A methionine on one of the target's helices sat at the heart of this site, with a run of leucines to one side and an acidic loop to the other. The target was the tail assembly chaperone from Ronaldovirus, possibly just one domain of it, and the binder was a nanobody.

Target sequence: MHIITFREADGSVVNHGDTLVDFRGDEATFVSASRPMDSCRSGKVVTNREGMTWSHESYDNVFDCAAVDIDDPEAKLLVAQRYGQDSKVFEALSRAIDAQMTAELQKLLYSNPWATE

Starting nanobody: EVQLVESGGGVVQPGGSLRLSCAASGFIFSFYVMYWYRQAAGIERELIASITSYGTKAYVDSVKGRFTISRDNSENTMYLQMNSLRAEDTGLYYCATMYFSGGEKEPVWGQGTLVTVSS

Predicted structure:
């Protein structure tokens, strides 16, 4: 499992310590993604809010972001269904997966070019 | 069933052109990076061109300016337009992808199409 959180607006990656803004305009600090989206449910993120000593878990759409497991074989389909194939999230996810697949194929061929079975 | 089937290979004179096709089935073609590889006798299979799911193209230096990769997602087909062919372009041409199923990554190859450049 490899969860990446993308901002819906531009597809940029949300990193530990980044500021997120919720639907009310309130700021929170991103800690981690606790659950990726799947066919039934939105993803969840953990944040710290100003003036509090605890982390809060919220649905990712509270902060207009998408927590995606890029190792999930259905990840592109799930994102396409929820956000559309023309969305910034889909483009960002596609670029991340494409890079991973290209590296894996080249690794297999250069280190063992005949291991296709 | 995931399948890739190459076609369009043949015999051509130096300086000639060929267009290869790769028909894909059994997966969502538009989601995957697609590749062309070639293999000459006695050497390892080499990557020559790639096209990402969002249409970005890359080429090895020896084919830049002569070969053009493209895809038609509505027809589940990738193409390689080969111009200004040389004797050293002779070989088996394969299309490929890295298919991701059930948490495992698996290379998928076509059977290859033969290109012979000779007078």
């Amino acid at each position: 499992m490899h969860i990446i959180t993308f901002r819906e607006a531009d597809g940029s990656v949300v990193n530990h310590g980044d500021t997120l803004v919720d639907f009310r305009g309130d700021e929170a600090t991103f800690v981690s993604a606790s659950r990726p989206m799947d066919s039934c449910r939105s993803g969840k993120v953990v944040t710290n809010r100003e003036g509090m000593t605890w982390s809060h878990e919220s649905y990712d759409n509270v902060f207009d972001c998408a927590a995606v497991d890029i190792d999930d074989p259905e990840a592109k389909l799930l994102v396409a269904q929820r956000y559309g194939q023309d969305s910034k999230v889909f483009e960002a996810l596609s670029r991340a997966i494409d890079a991973q697949m290209t590296a894996e194929l080249q690794k297999l061929l250069y280190s063992n070019p005949w291991a296709t079975e | 069933e995931v399948q890739l089937v190459e076609s369009g290979g043949g015999v051509v004179q130096p300086g000639g052109s060929l267009r290869l096709s790769c028909a894909a089935s059994g997966f969502i073609f538009s989601f995957y990076v697609m590749y062309w590889y070639r293999q000459a006798a006695g050497i390892e299979r080499e990557l020559i061109a790639s096209i990402t799911s969002y249409g970005t193209k890359a080429y090895v230096d020896s084919v830049k300016g002569r070969f053009t990769i493209s895809r038609d997602n509505s027809e589940n087909t990738m193409y390689l337009q080969m111009n200004s062919l040389r004797a050293e372009d002779t070989g088996l041409y394969y299309c490929a992808t890295m298919y991701f199923s059930g948490g495992e990554k698996e290379p998928v190859w076509g059977q290859g199409t033969l290109v012979t450049v000779s007078s």

All structures and effects described here were computed, and none was checked by experiment. Numbering runs sequentially along each chain, without an antibody scheme. Each mutant was made from and compared with the current lead, initially the starting nanobody.

F31D, in CDR1, was predicted to be deleterious. The binder's Phe31 had rested against target Lys76, Leu77 and Phe90, with its backbone hydrogen-bonded to Lys76. The mutant could not be placed reliably. Despite the nearby lysine, a small charged side chain was probably a poor match for this greasy patch.

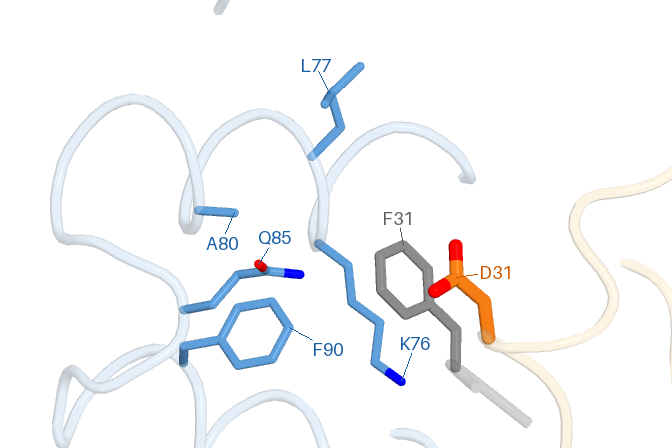
F31D beside target Lys76, Leu77 and Phe90, with the old side chain in gray, the new one in orange and target residues in blue. Each close-up shows one of several predicted models, with close polar atoms joined by dashes; the description keeps to bonds found in a majority of the models.

Y35R+Y54V also came out as deleterious. In CDR1, Tyr35 had hydrogen-bonded to the backbone and side chain of target Thr102 and leaned on Leu105, while Tyr54 in CDR2 had covered target Ser94. With both rings gone, no dependable binding mode emerged, and either mutation could have been responsible.

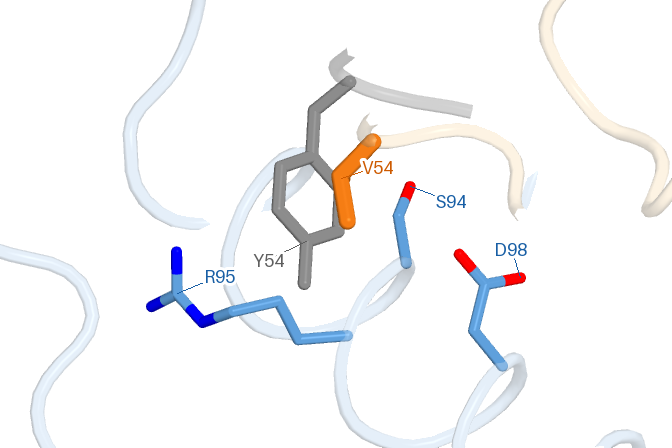
Y54V with target Ser94, Arg95 and Asp98.

For I28M+G102W, the prediction was deleterious. The binder's Ile28 in CDR1 had made no lasting contact, and Gly102 in CDR3 had only grazed target Pro73. The mutant's position was uncertain, and the old contacts did not explain why, though replacing glycine with tryptophan can restrict a loop's shape.

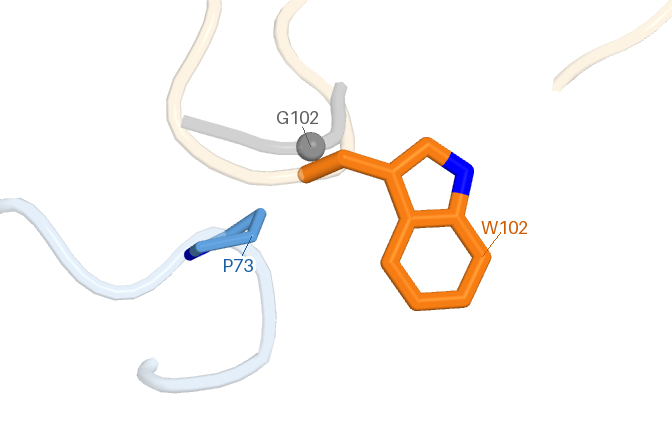
G102W next to target Pro73.

F31Y+V33K, both in CDR1, was predicted to be deleterious. It added a hydroxyl to the ring facing target Leu77 and Phe90, and put a long cation where Val33 had sat against target Asp98. A salt bridge might look plausible there, but no trustworthy complex was obtained to support one.

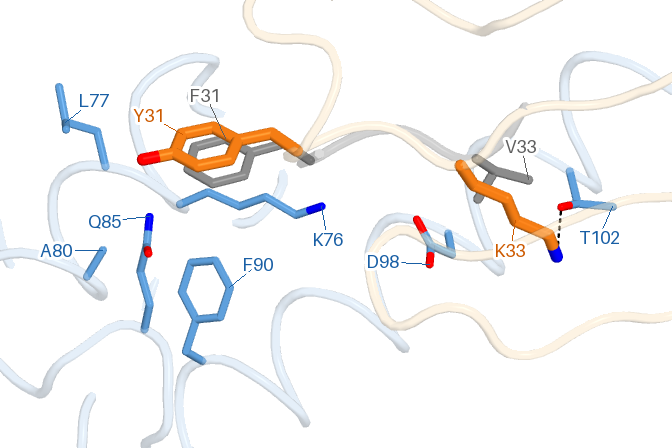
F31Y+V33K with target Lys76, Leu77, Phe90 and Asp98.

A deleterious effect was also predicted for V33P+M98Y. The binder's Met98, in CDR3, had lain among target Met101, Glu104 and Leu105, and Val33 against target Asp98. The mutant had no well-defined placement. A rigid ring may have fitted the helix less well than methionine, or proline may have strained the binder's backbone.

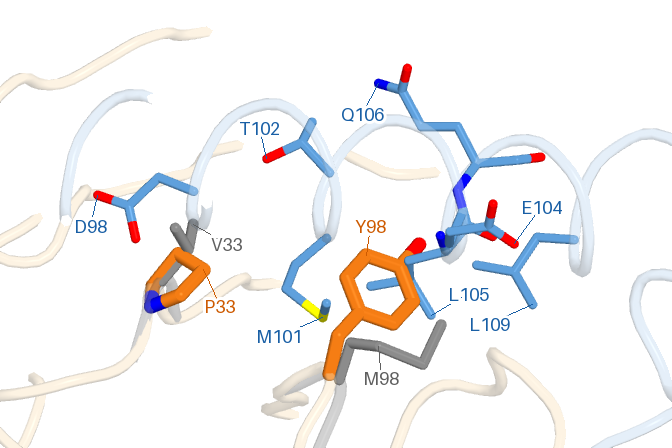
V33P+M98Y laid onto the earlier design's pose, near target Asp98, Met101, Glu104 and Leu105.

F100S+P107L, in CDR3, was computed to be deleterious. Phe100 had bridged the target's Asp71, Asp72 and Pro73 loop and its helical Met101, while Pro107 had met target Leu108. Serine probably could not span that gap, but the mutant's placement was unreliable and losing the proline may also have mattered.

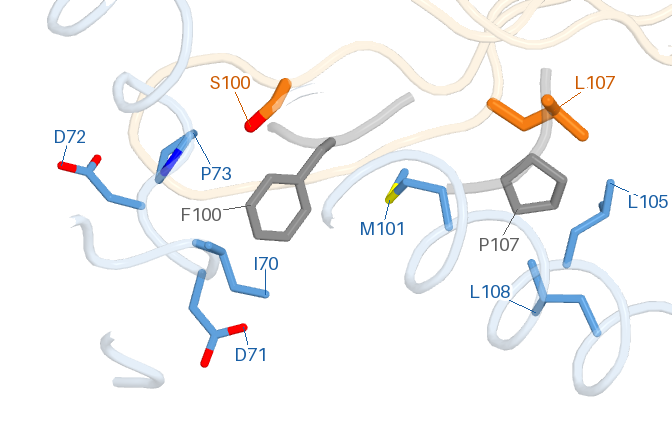
F100S+P107L with target Asp71, Pro73, Met101 and Leu108.

Y99T+S101D, also in CDR3, was predicted to be beneficial and became the current lead. Binder position 99 had no persistent contact before or after, and Asp101 gave up the serine's faint touch on target Pro73. Elsewhere, the binder's Lys105 gained a hydrogen bond to target Gln100. The benefit may therefore have come indirectly through loop shape, and it could not be assigned to either mutation alone.

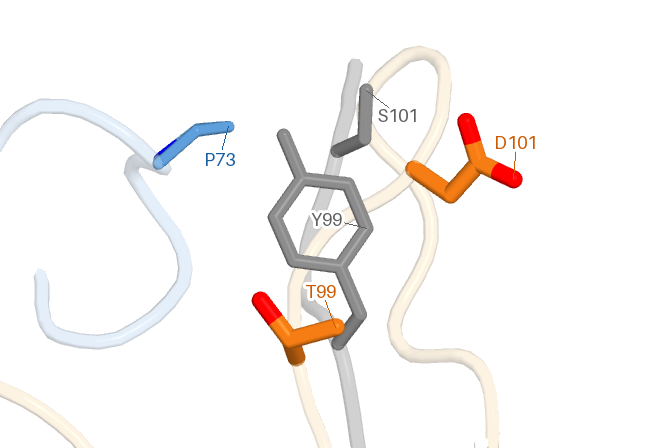
Y99T+S101D shown with target Pro73.

Against this new lead, F31P+F100L was predicted to be strongly deleterious. It removed both the ring on target Lys76, Leu77 and Phe90 and the ring on target Asp71, Pro73 and Met101, and no credible complex remained. Proline could also have disturbed the backbone hydrogen bond to Lys76.

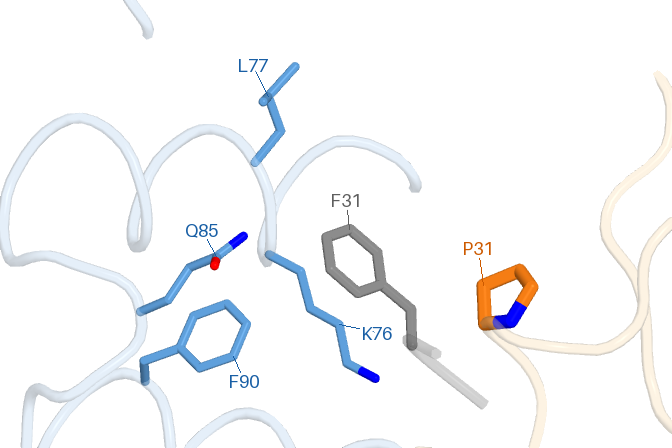
F31P facing target Lys76, Leu77 and Phe90.

F100M alone was deleterious in the prediction. Methionine reached the same target residues as phenylalanine, namely Asp71, Pro73 and Met101, so the list of partners did not explain the drop. A flat, rigid ring probably filled that space better than a flexible chain.

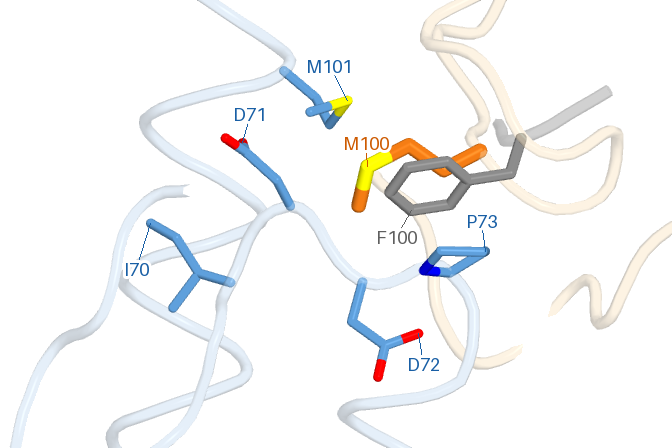
F100M among target Asp71, Pro73 and Met101.

Y32D+Y54F was predicted to be deleterious. Binder position 32, in CDR1, went from brushing target Asp98 and Met101 to brushing Lys76, and Phe54 kept target Ser94 while adding Glu91. The binder's Phe31 also picked up target Ala80 and Gln85, and its Glu44 reached target Tyr110. However, binder Ser53 lost its hydrogen bonds to target Asp98, and binder Met98 lost target Leu108. The new packing apparently did not make up for those losses.

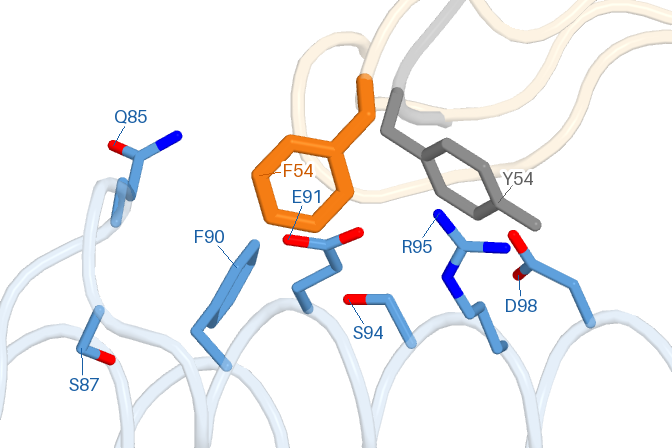
Y54F with target Glu91, Ser94, Arg95 and Asp98.

The CDR2 pair S53I+Y54F had a strongly deleterious predicted effect. Ser53 had held target Asp98 through both its backbone and its hydroxyl, and the mutant could not be positioned with confidence. Isoleucine is bulkier and has no hydroxyl to offer a carboxylate, making it a reasonable suspect, although Y54F was never tested alone.

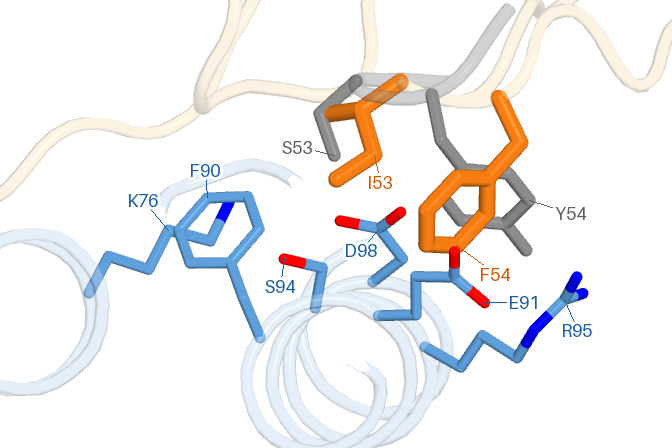
S53I+Y54F near target Lys76, Ser94 and Asp98.

M98W+G103S, in CDR3, was likewise predicted to be strongly deleterious. In the current lead, Met98 fitted against target Met101, Glu104, Leu105 and Leu108, while Gly103 only skimmed target Pro73. No reliable arrangement was found for the mutant. Tryptophan may have been too large for the space, with the loss of glycine possibly adding strain.

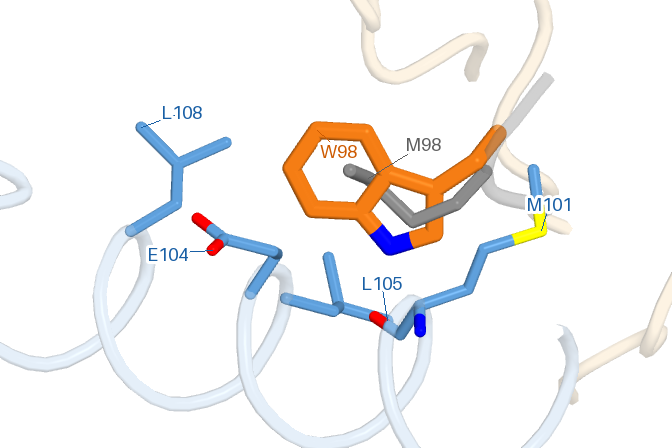
M98W against target Met101, Glu104, Leu105 and Leu108.

F31N was computed to be strongly deleterious. The packing on target Lys76, Leu77 and Phe90 gave way to an uncertain binding mode. Since neutral asparagine and charged aspartate had each done harm alone, the likely common cause was loss of the large hydrophobic ring.

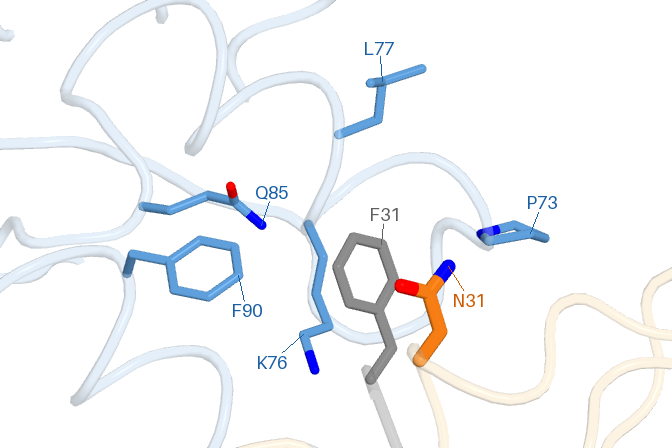
F31N beside target Lys76, Leu77 and Phe90.

For V33R+M98V, the prediction was again strongly deleterious. Binder Val33 had touched target Asp98, and binder Met98 had reached along the helix from target Met101 to Leu108, but the mutant had no convincing placement. Arginine may have crowded the first spot, or valine fallen short at the second.

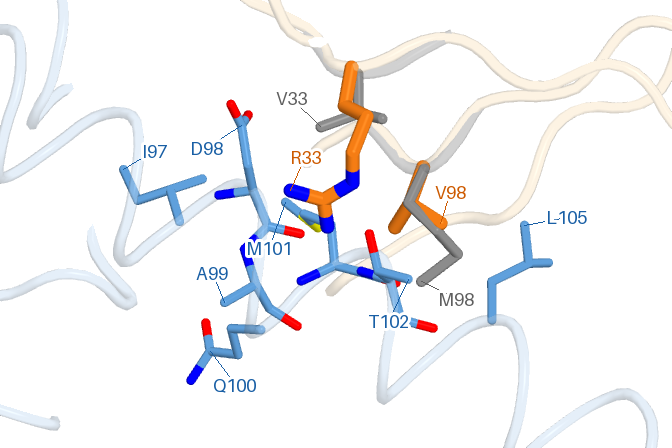
V33R+M98V laid onto the earlier design's pose, with target Asp98, Met101, Thr102 and Leu105.

S50K+A58V, in CDR2, was predicted to be beneficial, and both mutations joined the current lead. Neither original residue had steadily touched the target. Afterwards Lys50 just reached target Thr102, and Val58 still made no regular contact. So marginal a change in contacts left the gain unexplained.

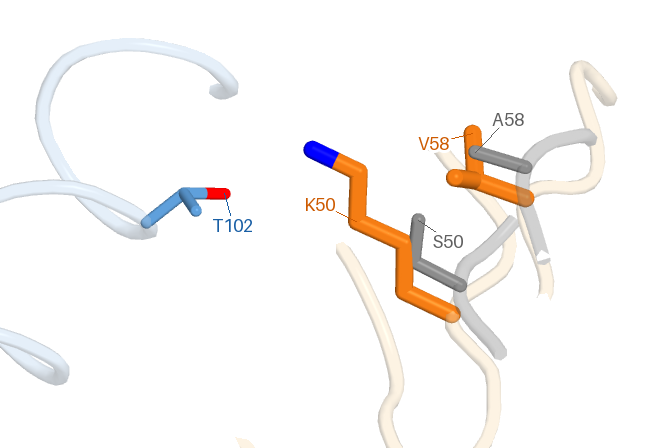
S50K+A58V shown with target Thr102.

F100I came out as deleterious. Like methionine, isoleucine kept the contacts with target Asp71, Pro73 and Met101. With two aliphatic replacements falling behind on their own, this position appeared to need the size or shape of the ring as well as hydrophobicity.

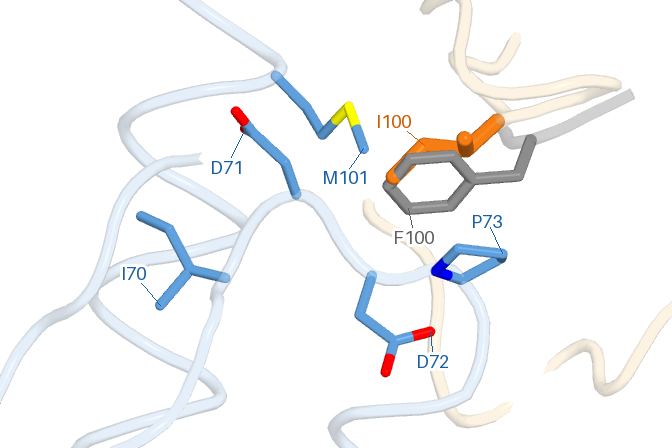
F100I among target Asp71, Pro73 and Met101.

Y54L was predicted to be beneficial and was carried forward. In the current lead, Tyr54 had lain against target Ser94 and Arg95 and hydrogen-bonded to the arginine. Leucine gave up that bond, kept both packing partners and added target Glu91. A compact branched side chain may have fitted this helical surface well enough to outweigh the lost bond.

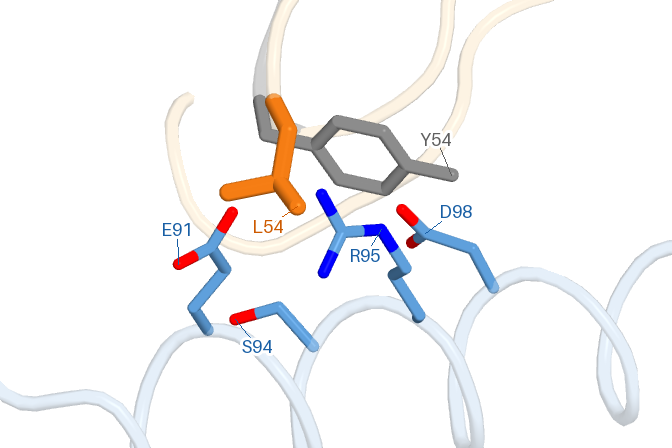
Y54L with target Glu91, Ser94 and Arg95.

A strongly deleterious effect was predicted for Y35L+K105V. Leu35 still touched target Leu105 but lost the tyrosine's packing and hydrogen bonds at Thr102. The binder's Lys105 had formed a salt bridge with target Asp71, hydrogen-bonded to Gln100 and lain along Gln100 and Met101, and valine kept none of this. Binder Met98 also lost target Leu108. New contacts from binder Tyr32 to target Met101 and binder Lys50 to target Thr102 did not compensate, suggesting that one or both polar anchors mattered.

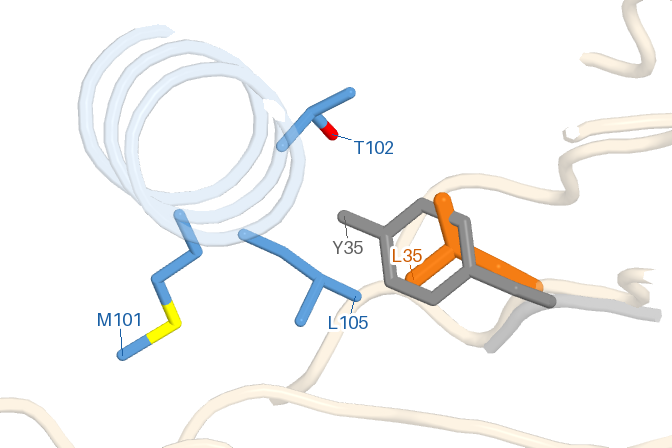
Y35L near target Met101, Thr102 and Leu105.

S53Y+L54W was predicted to be strongly deleterious. Ser53 had hydrogen-bonded to target Lys76 and Asp98, with Leu54 against target Glu91, Ser94 and Arg95. The mutant could not be seated reliably, perhaps because two large rings kept CDR2 from approaching the helix.

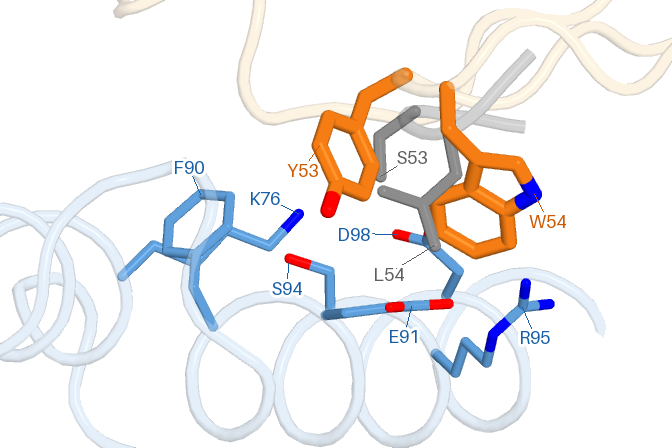
S53Y+L54W with target Lys76, Glu91, Ser94, Arg95 and Asp98.

The best design overall carried S50K+Y54L+A58V+Y99T+S101D. Together these mutations were predicted to be strongly beneficial relative to the start, and the interface was modelled with confidence.

Final nanobody: EVQLVESGGGVVQPGGSLRLSCAASGFIFSFYVMYWYRQAAGIERELIAKITSLGTKVYVDSVKGRFTISRDNSENTMYLQMNSLRAEDTGLYYCATMTFDGGEKEPVWGQGTLVTVSS

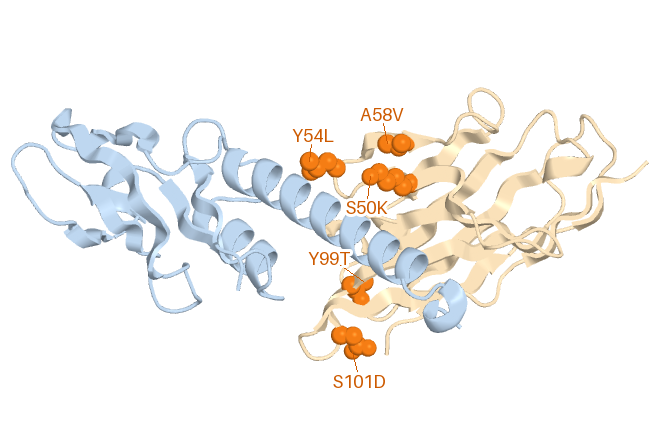
The whole final complex, with the target in pale blue, the binder in pale orange and side chains that differ from the start as orange spheres.

For this target, the predictions favored phenylalanine at binder position 31, against target Lys76, Leu77 and Phe90, and at binder position 100, between target Asp71, Pro73 and Met101. The preferred polar anchors were a small Ser53 for target Lys76 and Asp98, Tyr35 for target Thr102, and a long, positive Lys105 for target Asp71 and Gln100. Along the helical surface, the binder did best with compact Val33, flexible Met98 and leucine in place of tyrosine at 54. Its Pro107 and the unvaried framework residues Tyr37 and Trp109 covered the target's leucines at 105, 108 and 109.

The evidence was cleanest at binder positions 31, 54 and 100, since the others were changed only in pairs. The predictions argued against small polar residues at 31 and aliphatic ones at 100 and, more tentatively, against bulk at 53, long cations at 33, aromatics at 98 and stripping the polar groups from 35 and 105. They favored keeping Y99T+S101D and S50K+A58V, even though those residues hardly touched the target.